A minibinder against an anti-anti-sigma factor from Micromonospora

The binder covers a mostly helical face of this Micromonospora anti-anti-sigma factor. Valines and leucines form a nonpolar floor beside a cluster of serines, with a loop phenylalanine, arginines and acidic residues around the rim. The binder, 72 residues long, lays its first and third helices across this surface.

Target sequence: MLSPLLTIEVDRLDAGSARLRLAGELDFDTAPELVEAAADLRRDGHQELWLDFAGVTLCDSSGLSALVVIHRSGTGGVHVTGMNPQVRQLLDRTGLAELLPAPPRSAATDARDVG

Starting binder: SEELKRMTKLPRAMGKLFAFILEMRDAGNISKKEALEEAKKKIRELAKKYGVSEEDAEFMLEMAKIMVGNFN

Computed backbone of the complex, before any changes:
């Protein structure tokens, strides 16, 4: 039974890319929902994924595991935007930031969030 | 489906592993060598509990090595 505490809005940007806008809590119960949504989009040909964390109110080690699993499982990039300090702290403490691509140069939004 | 079952097993098992490793880091009373050995034991436990494939358990080990290597 998946928790209704996470919503995922999908925007198919073009034939090869999609954006997942997250809102709510990313934890043990909801992390599989994100992995599933990403896998479904990649199965449909959207290998390049943009994960927008701006609405994420809680992200723990299970949320981080979802990102790592998604990163491993496809051939396209996984780009995280809208990181709050909690997610950034998890990446720093774990040393797993190197697995995720750097934000794009035009990431003025990420400059506000990451400095 | 089989793919969906696999997609829920790994993130759950790996989330528990990450939490376990972070607890060891925060406690600060374990060497990197000891922490990696404890992580290996935990991976075996989690792989059995969640039914994680051998390939995915190897991936969990690679992540544990990165995390333990990041201990200060």
């Amino acid at each position: 039974m998946l928790s209704p505490l996470l919503t995922i809005e999908v925007d198919r940007l073009d034939a090869g890319s999609a954006r997942l806008r997250l809102a709510g809590e990313l934890d043990f119960d909801t992390a599989p929902e994100l992995v599933e949504a990403a896998a479904d989009l990649r199965r449909d040909g959207h290998q390049e994924l943009w994960l927008d964390f701006a609405g994420v109110t809680l992200c723990d080690s299970s949320g981080l595991s979802a990102l790592v699993v998604i990163h491993r499982s496809g051939t396209g990039g996984v780009h995280v935007t809208g990181m709050n300090p909690q997610v950034r702290q998890l990446l720093d403490r774990t040393g797993l930031a190197e697995l995720l691509p750097a934000p794009p140069r035009s990431a003025a939004t990420d400059a506000r969030d990451v400095g | 489906s089989e793919e969906l079952k696999r997609m829920t097993k790994l993130p759950r098992a790996m989330g528990k592993l990450f939490a376990f490793i972070l607890e060891m880091r925060d406690a600060g009373n374990i060497s990197k060598k000891e922490a990696l050995e404890e992580a290996k034991k935990k991976i075996r436990e989690l792989a059995k509990k969640y039914g994680v494939s051998e390939e995915d358990a190897e991936f969990m080990l690679e992540m544990a090595k990165i995390m333990v290597g990041n201990f200060n």

All structures and effects on binding are a prediction model's guesses, presumably reasonable but not measured. Each mutant is made from the best design so far, the incumbent, and compared with it. Swaps always name binder residues and are carried forward only where stated.

1. After Thr8→Asp, Arg12→Lys and Leu22→Trp, the binder is predicted to bind far more loosely. Positions 8 and 12 keep their partners, while the tryptophan loses leucine's contact with target Arg93 and reaches Asp60, Ser61 and Leu90. Its bulk, or the new charge against target Pro32, may cost more than the added contacts return.

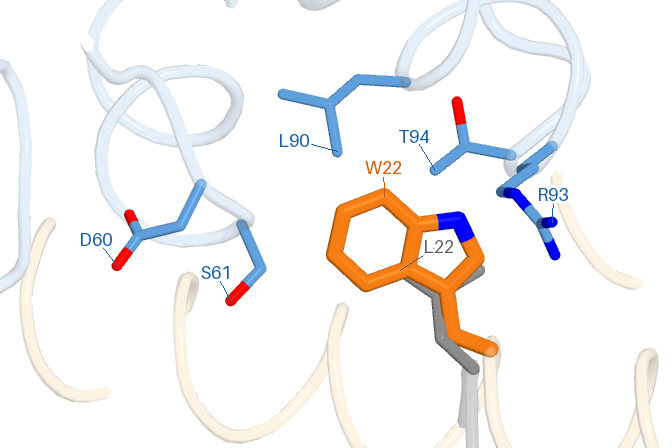
Leu22→Trp near target Asp60, Ser61, Leu90, Arg93 and Thr94, with the old side chain gray, the new one orange and target residues blue. These views use one predicted model apiece and draw its polar contacts as dashes; the text follows the consensus of the predictions, so the two can differ.

2. The sequence containing Arg25→His and Asn70→Gln is expected to bind far more weakly. In the incumbent, both original residues hydrogen-bond to the backbone of target Arg93, and Asn70 also bonds to that of Asp92. Such bonds depend on reach and angle, but the mutant cannot be placed reliably, so their fate is unknown.

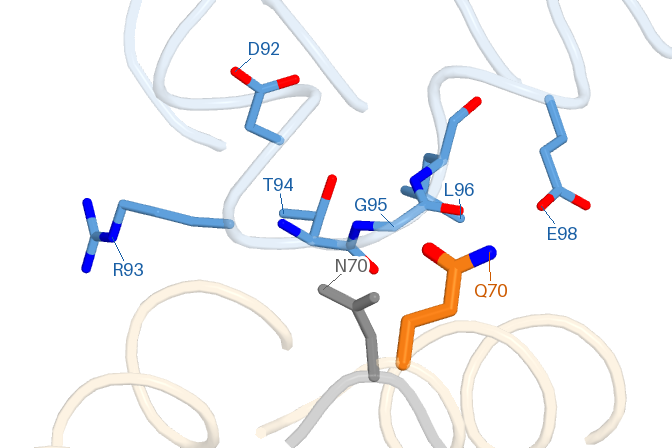
Asn70→Gln, overlaid on the incumbent's pose, near target Asp92, Arg93, Thr94 and Gly95.

3. Carrying Leu10→Trp and Arg12→His, the binder is severely impaired in predicted binding. Both positions keep their neighbours, and the histidine adds a hydrogen bond to the backbone of target Phe28. Elsewhere, binder Glu3 loses its salt bridge to target Arg43 and binder Arg25 its backbone bond, although these changes hardly explain so large a decline.

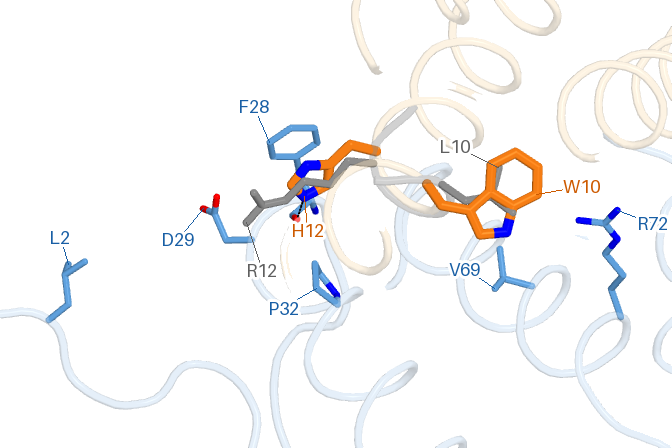
Arg12→His and Leu10→Trp with target Phe28, Pro32 and Val69.

4. The entry with Arg25→Ala, Met63→Gln and Met67→Glu is a large computed regression. The incumbent's two methionines cover target Val68, Leu99, Thr94 and Leu96. No dependable structure emerges for the mutant, but polar groups plausibly suit this greasy patch poorly, and alanine cannot make Arg25's hydrogen bond.

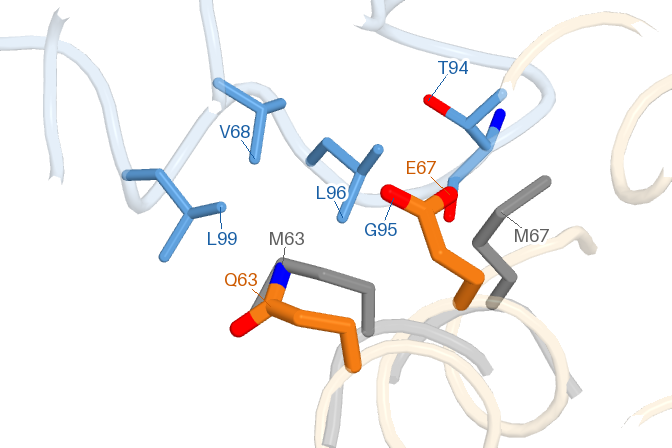
Met67→Glu and Met63→Gln, overlaid on the incumbent's pose, near target Val68, Thr94, Leu96 and Leu99.

5. With Leu4→His, Thr8→Tyr and Phe18→His, the modelled association seems to deteriorate sharply. Binder Phe18 ordinarily sits at the centre, among target Leu64, Ser65, Val68 and Leu96. A smaller, polar ring there is a likely liability, though the mutant's placement is uncertain and the other swaps may contribute.

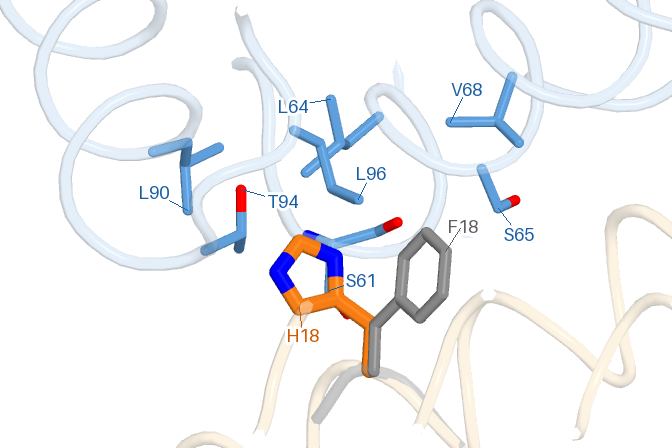
Phe18→His, overlaid on the incumbent's pose, among target Leu64, Ser65, Val68 and Leu96.

6. Introducing Leu22→Asp, Phe59→Asp and Asn70→Ile is predicted to lower binding greatly. Carboxylates replace nonpolar side chains that lay against target Arg93 and Thr94, and Val68 and Arg72, while isoleucine cannot form asparagine's side-chain hydrogen bonds. No trustworthy pose results, and the nearby arginines apparently offer too little compensation.

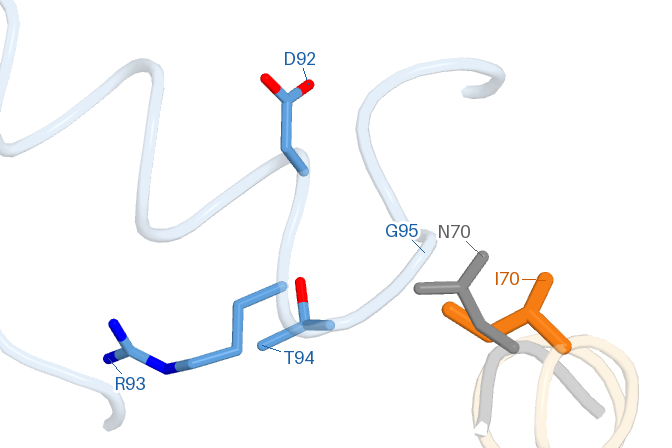
Asn70→Ile beside target Asp92, Arg93, Thr94 and Gly95.

7. After Glu3→Ser, Leu22→Arg and Glu55→Lys, the binder is expected to hold far more loosely. The swaps remove the acids paired with target Arg43 and Arg72 and put positive charges at sites facing Arg72 and Arg93. Repulsion is a reasonable inference, though the mutant's geometry is unresolved.

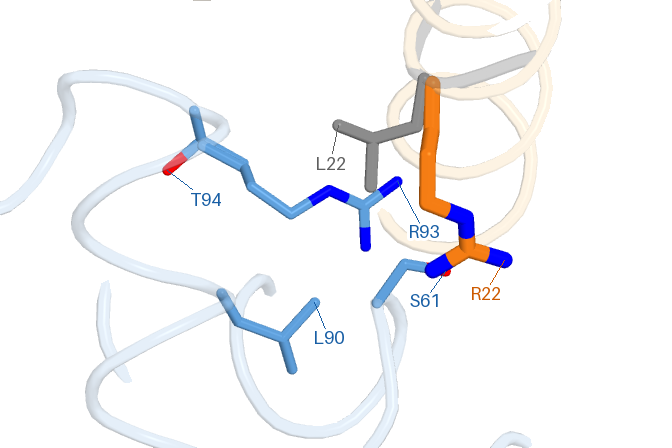
Leu22→Arg, overlaid on the incumbent's pose, near target Leu90, Arg93 and Thr94.

8. The sequence containing Arg12→Val, Met14→Asn and Met63→Val binds much more weakly in the model. Val12 only grazes target Phe28 and Pro32, Asn14 scarcely reaches target Ser65, and Val63 trades target Val68 for Leu96. Binder Phe18 also loses Val68, suggesting that the shorter side chains together leave the interface underfilled.

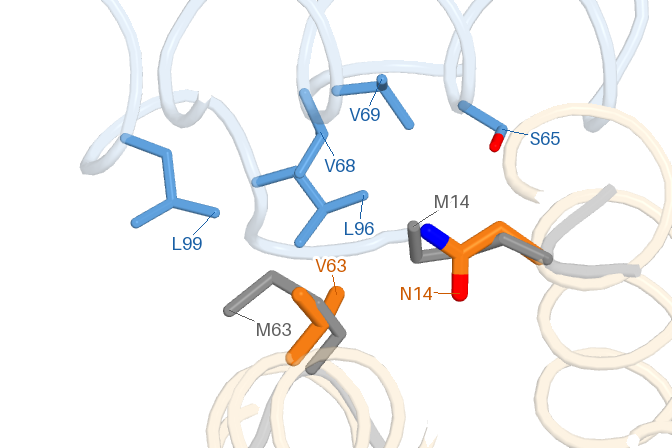
Met63→Val and Met14→Asn with target Ser65, Val68, Leu96 and Leu99.

9. Carrying Phe59→Leu and Asn70→Gln, the binder is essentially unchanged in predicted binding. Leucine keeps target Arg72 but loses Val68, and glutamine gives up the backbone bonds, touching only target Gly95. Binder Glu62 replaces Glu55 as a partner for Arg72. Since Gln70 is tolerated here, suspicion in mutant 2 shifts toward Arg25→His or the combination.

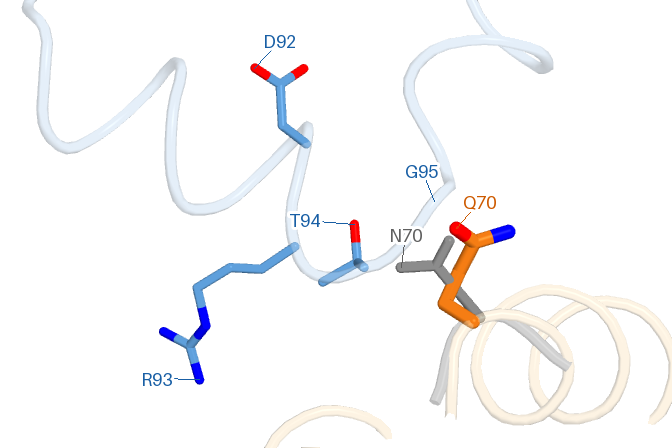
Asn70→Gln beside target Asp92, Arg93, Thr94 and Gly95.

10. The entry with Asp56→Gln and Phe59→Tyr shows no clear computed change. Position 56 loses its salt bridge to target Arg72, while tyrosine keeps the ring's contacts and hydrogen-bonds to the backbone of target Val68. The effects may cancel, or both may be small.

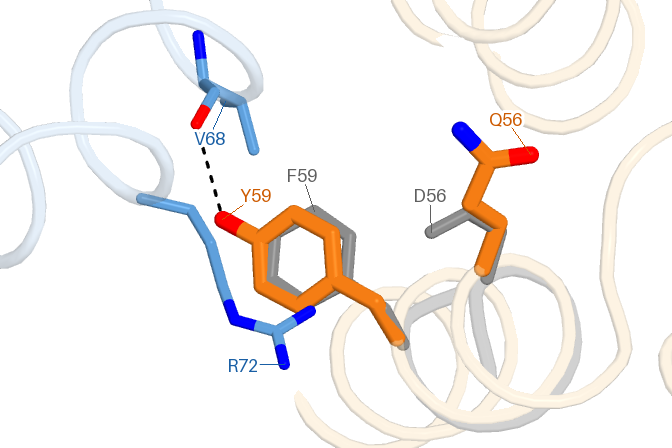
Phe59→Tyr and Asp56→Gln with target Val68 and Arg72.

11. With Glu3→Gln and Phe59→Val, the predicted association seems to hold. The bridge to target Arg43 disappears, and valine reaches target Arg72 but not Val68. That arginine now pairs with binder Glu62 instead of Glu55 and Asp56, which suggests that these rim salt bridges are interchangeable.

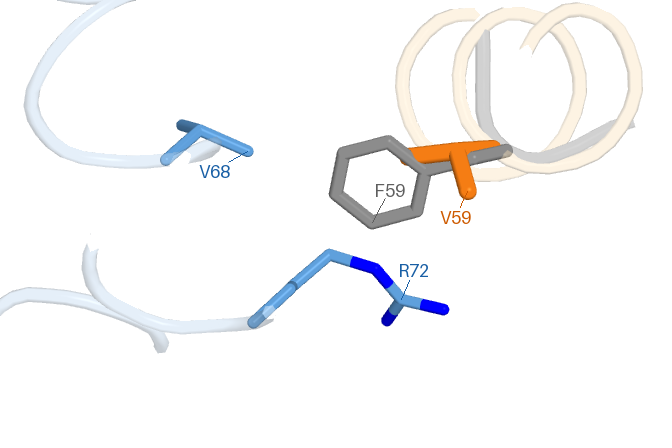
Phe59→Val with target Val68 and Arg72.

12. Introducing Arg12→His and Ala19→Val is expected to lower binding. Histidine still rests on target Phe28 and Pro32, and valine merely brushes target Ser61 and Ser62. The bridge to target Arg43 is lost, but mutants 10 and 11 tolerate that, so the contacts leave the decline unexplained.

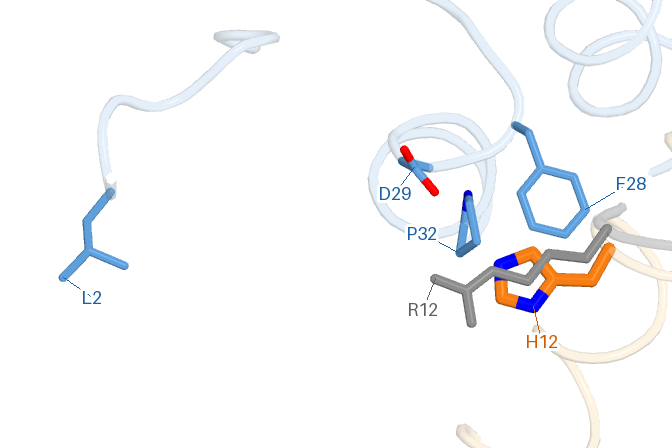
Arg12→His near target Phe28, Asp29 and Pro32.

13. After Asp56→Trp and Met67→Trp, the modelled binder likely binds more loosely. Trp56 exchanges a salt bridge for contact with target Val69 and Arg72, while Trp67 bonds to the backbone of target Thr94 but leaves Leu96. Binder Pro11 and Gly15 lose their backbone hydrogen bonds to target Ser65 and Ser61, as though the large rings unseat the first helix.

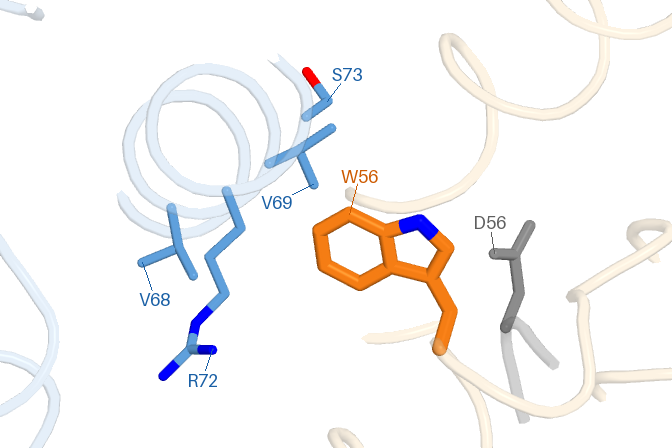
Asp56→Trp near target Val68, Val69, Arg72 and Ser73.

14. The sequence containing Pro11→Ala, Ala19→His and Met63→Lys is predicted to bind far more tightly, and becomes the incumbent. Alanine keeps proline's backbone bond to target Ser65 and contact with Val69, and restores an amide hydrogen that may steady the helix. Lysine lies along target Val68 and Leu96 and forms a salt bridge with Glu98, whereas histidine only skims target Ser61. No swap can take the credit alone.

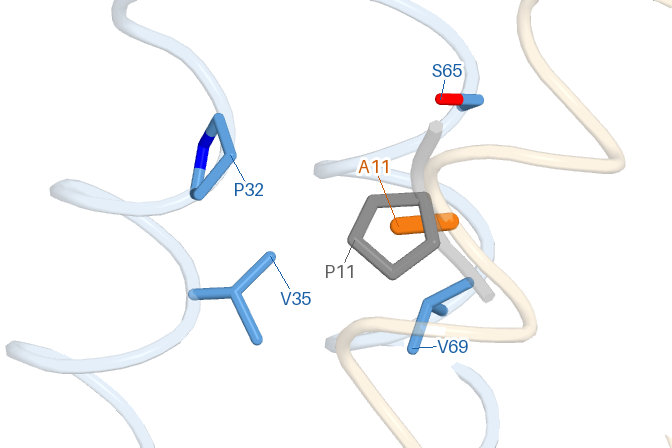
Pro11→Ala among target Pro32, Val35, Ser65 and Val69.

15. Carrying Leu4→Arg and Lys16→Arg, the binder is about level with the new incumbent in computed binding. Arg4 leaves target Val35 and forms salt bridges with Glu36 and Asp40, while Arg16 stays on target Phe28. Exposed ion pairs compete with water, which may be why they bring no clear gain.

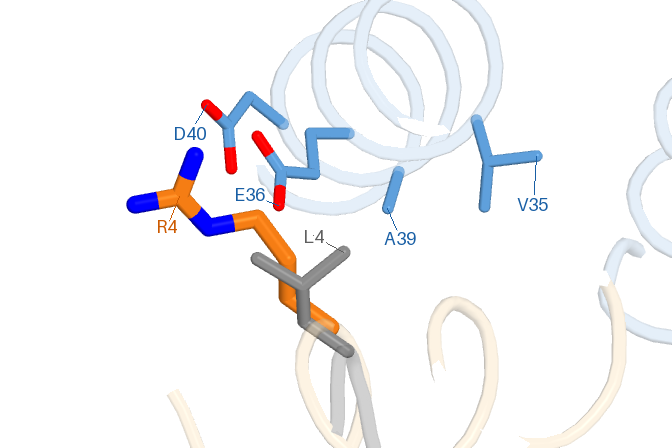
Leu4→Arg near target Val35, Glu36, Ala39 and Asp40.

16. The entry with Arg12→Val and Tyr50→Leu is a steep predicted regression. In the incumbent, Arg12 leans on target Phe28 and Tyr50 just reaches it. The mutant has no reliable pose, but short, branched valine probably covers that ring poorly, as in mutant 8.

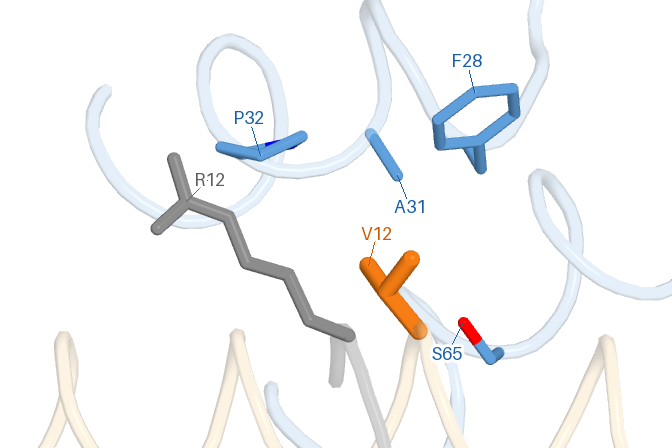
Arg12→Val near target Phe28, Ala31 and Pro32.

17. With Thr8→Ile and Lys63→Met, the modelled association seems to improve, and both swaps are carried forward. Isoleucine settles against target Pro32, a nonpolar ring that the incumbent's threonine only grazes. The restored methionine covers target Val68 and Leu99, so the bridge to Glu98 appears dispensable. Binder Met14 and the backbone of Gly15 also engage target Ser65. Either swap, or both, may supply the gain.

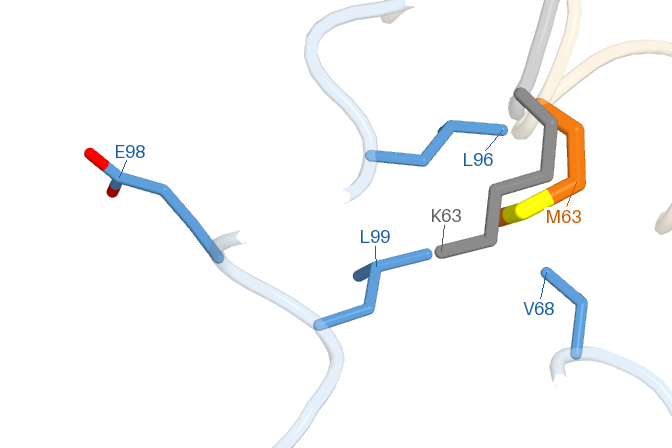
Lys63→Met among target Val68, Leu96, Glu98 and Leu99.

18. Introducing Arg6→Trp, Ile8→Trp and Met63→Val is predicted to lower binding sharply. Trp6 removes a positive charge near target Arg72 and touches Ser73, and Trp8 spans target Pro32 and Val35. Yet Val63 again loses target Val68, and the newly gained Ser65 contacts vanish. Too little reach at 63 and too much bulk on the first helix are both plausible causes.

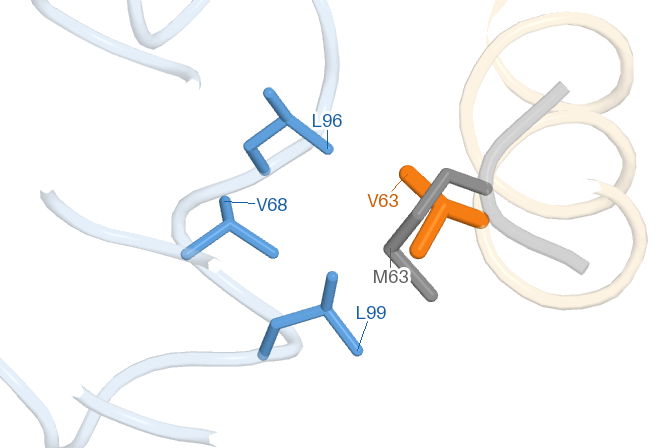
Met63→Val with target Val68, Leu96 and Leu99.

19. After Ala11→Gln, Met14→Leu and Glu58→Arg, the binder is expected to bind about as before. Glutamine adds contacts with target Ala31, Val35 and Ala66, and hydrogen bonds to Ser65 and the backbone of Ser62. Leucine keeps methionine's partners, and position 58 still makes no lasting contact. The cost of stripping water from the glutamine may offset its new bonds.

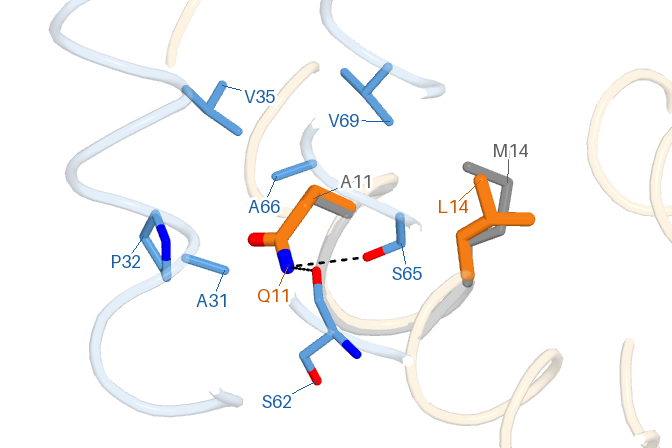
Ala11→Gln and Met14→Leu near target Val35, Ser62, Ser65 and Val69.

The best design overall is mutant 17, with far better predicted binding than the start. It differs by Thr8→Ile, Pro11→Ala and Ala19→His, position 63 having returned to methionine.

Final binder: SEELKRMIKLARAMGKLFHFILEMRDAGNISKKEALEEAKKKIRELAKKYGVSEEDAEFMLEMAKIMVGNFN

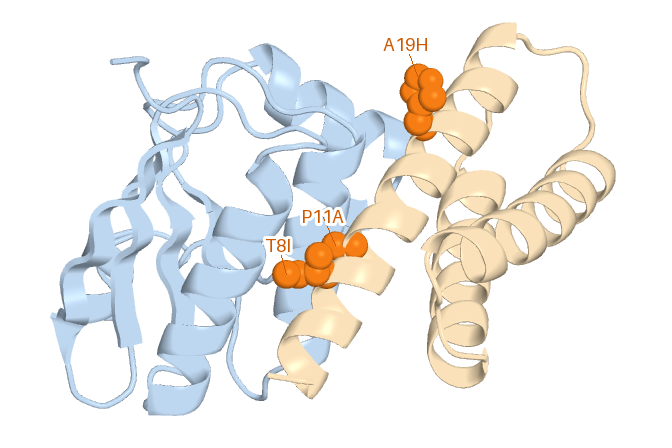
The final complex, with the target pale blue, the binder pale orange and the side chains that differ from the start as orange spheres.

The predictions favor a binder that covers target Val68, Leu96, Leu99 and neighbouring Thr94 with nonpolar side chains: Phe18, Leu22, Met63, Ile66 and Met67. Binder position 63 seems to need length, since methionine and lysine reach Val68 and valine does not. On the first helix, they favor isoleucine at 8, alanine or glutamine at 11, and backbone hydrogen bonds to target Ser61 and Ser65. Binder Arg12 against target Phe28, and Arg25 against target Arg93, look worth keeping, as every mutant that replaces either fares worse. All these preferences are inferred from swaps made in groups.

The rim is more forgiving: binder position 59 accepts leucine, valine or tyrosine, and salt bridges there can come and go with little computed effect. The predictions disfavor polar or acidic replacements at binder positions 18, 22 and 67, added positive charge facing the target's arginines, and tryptophans crowded into the interface.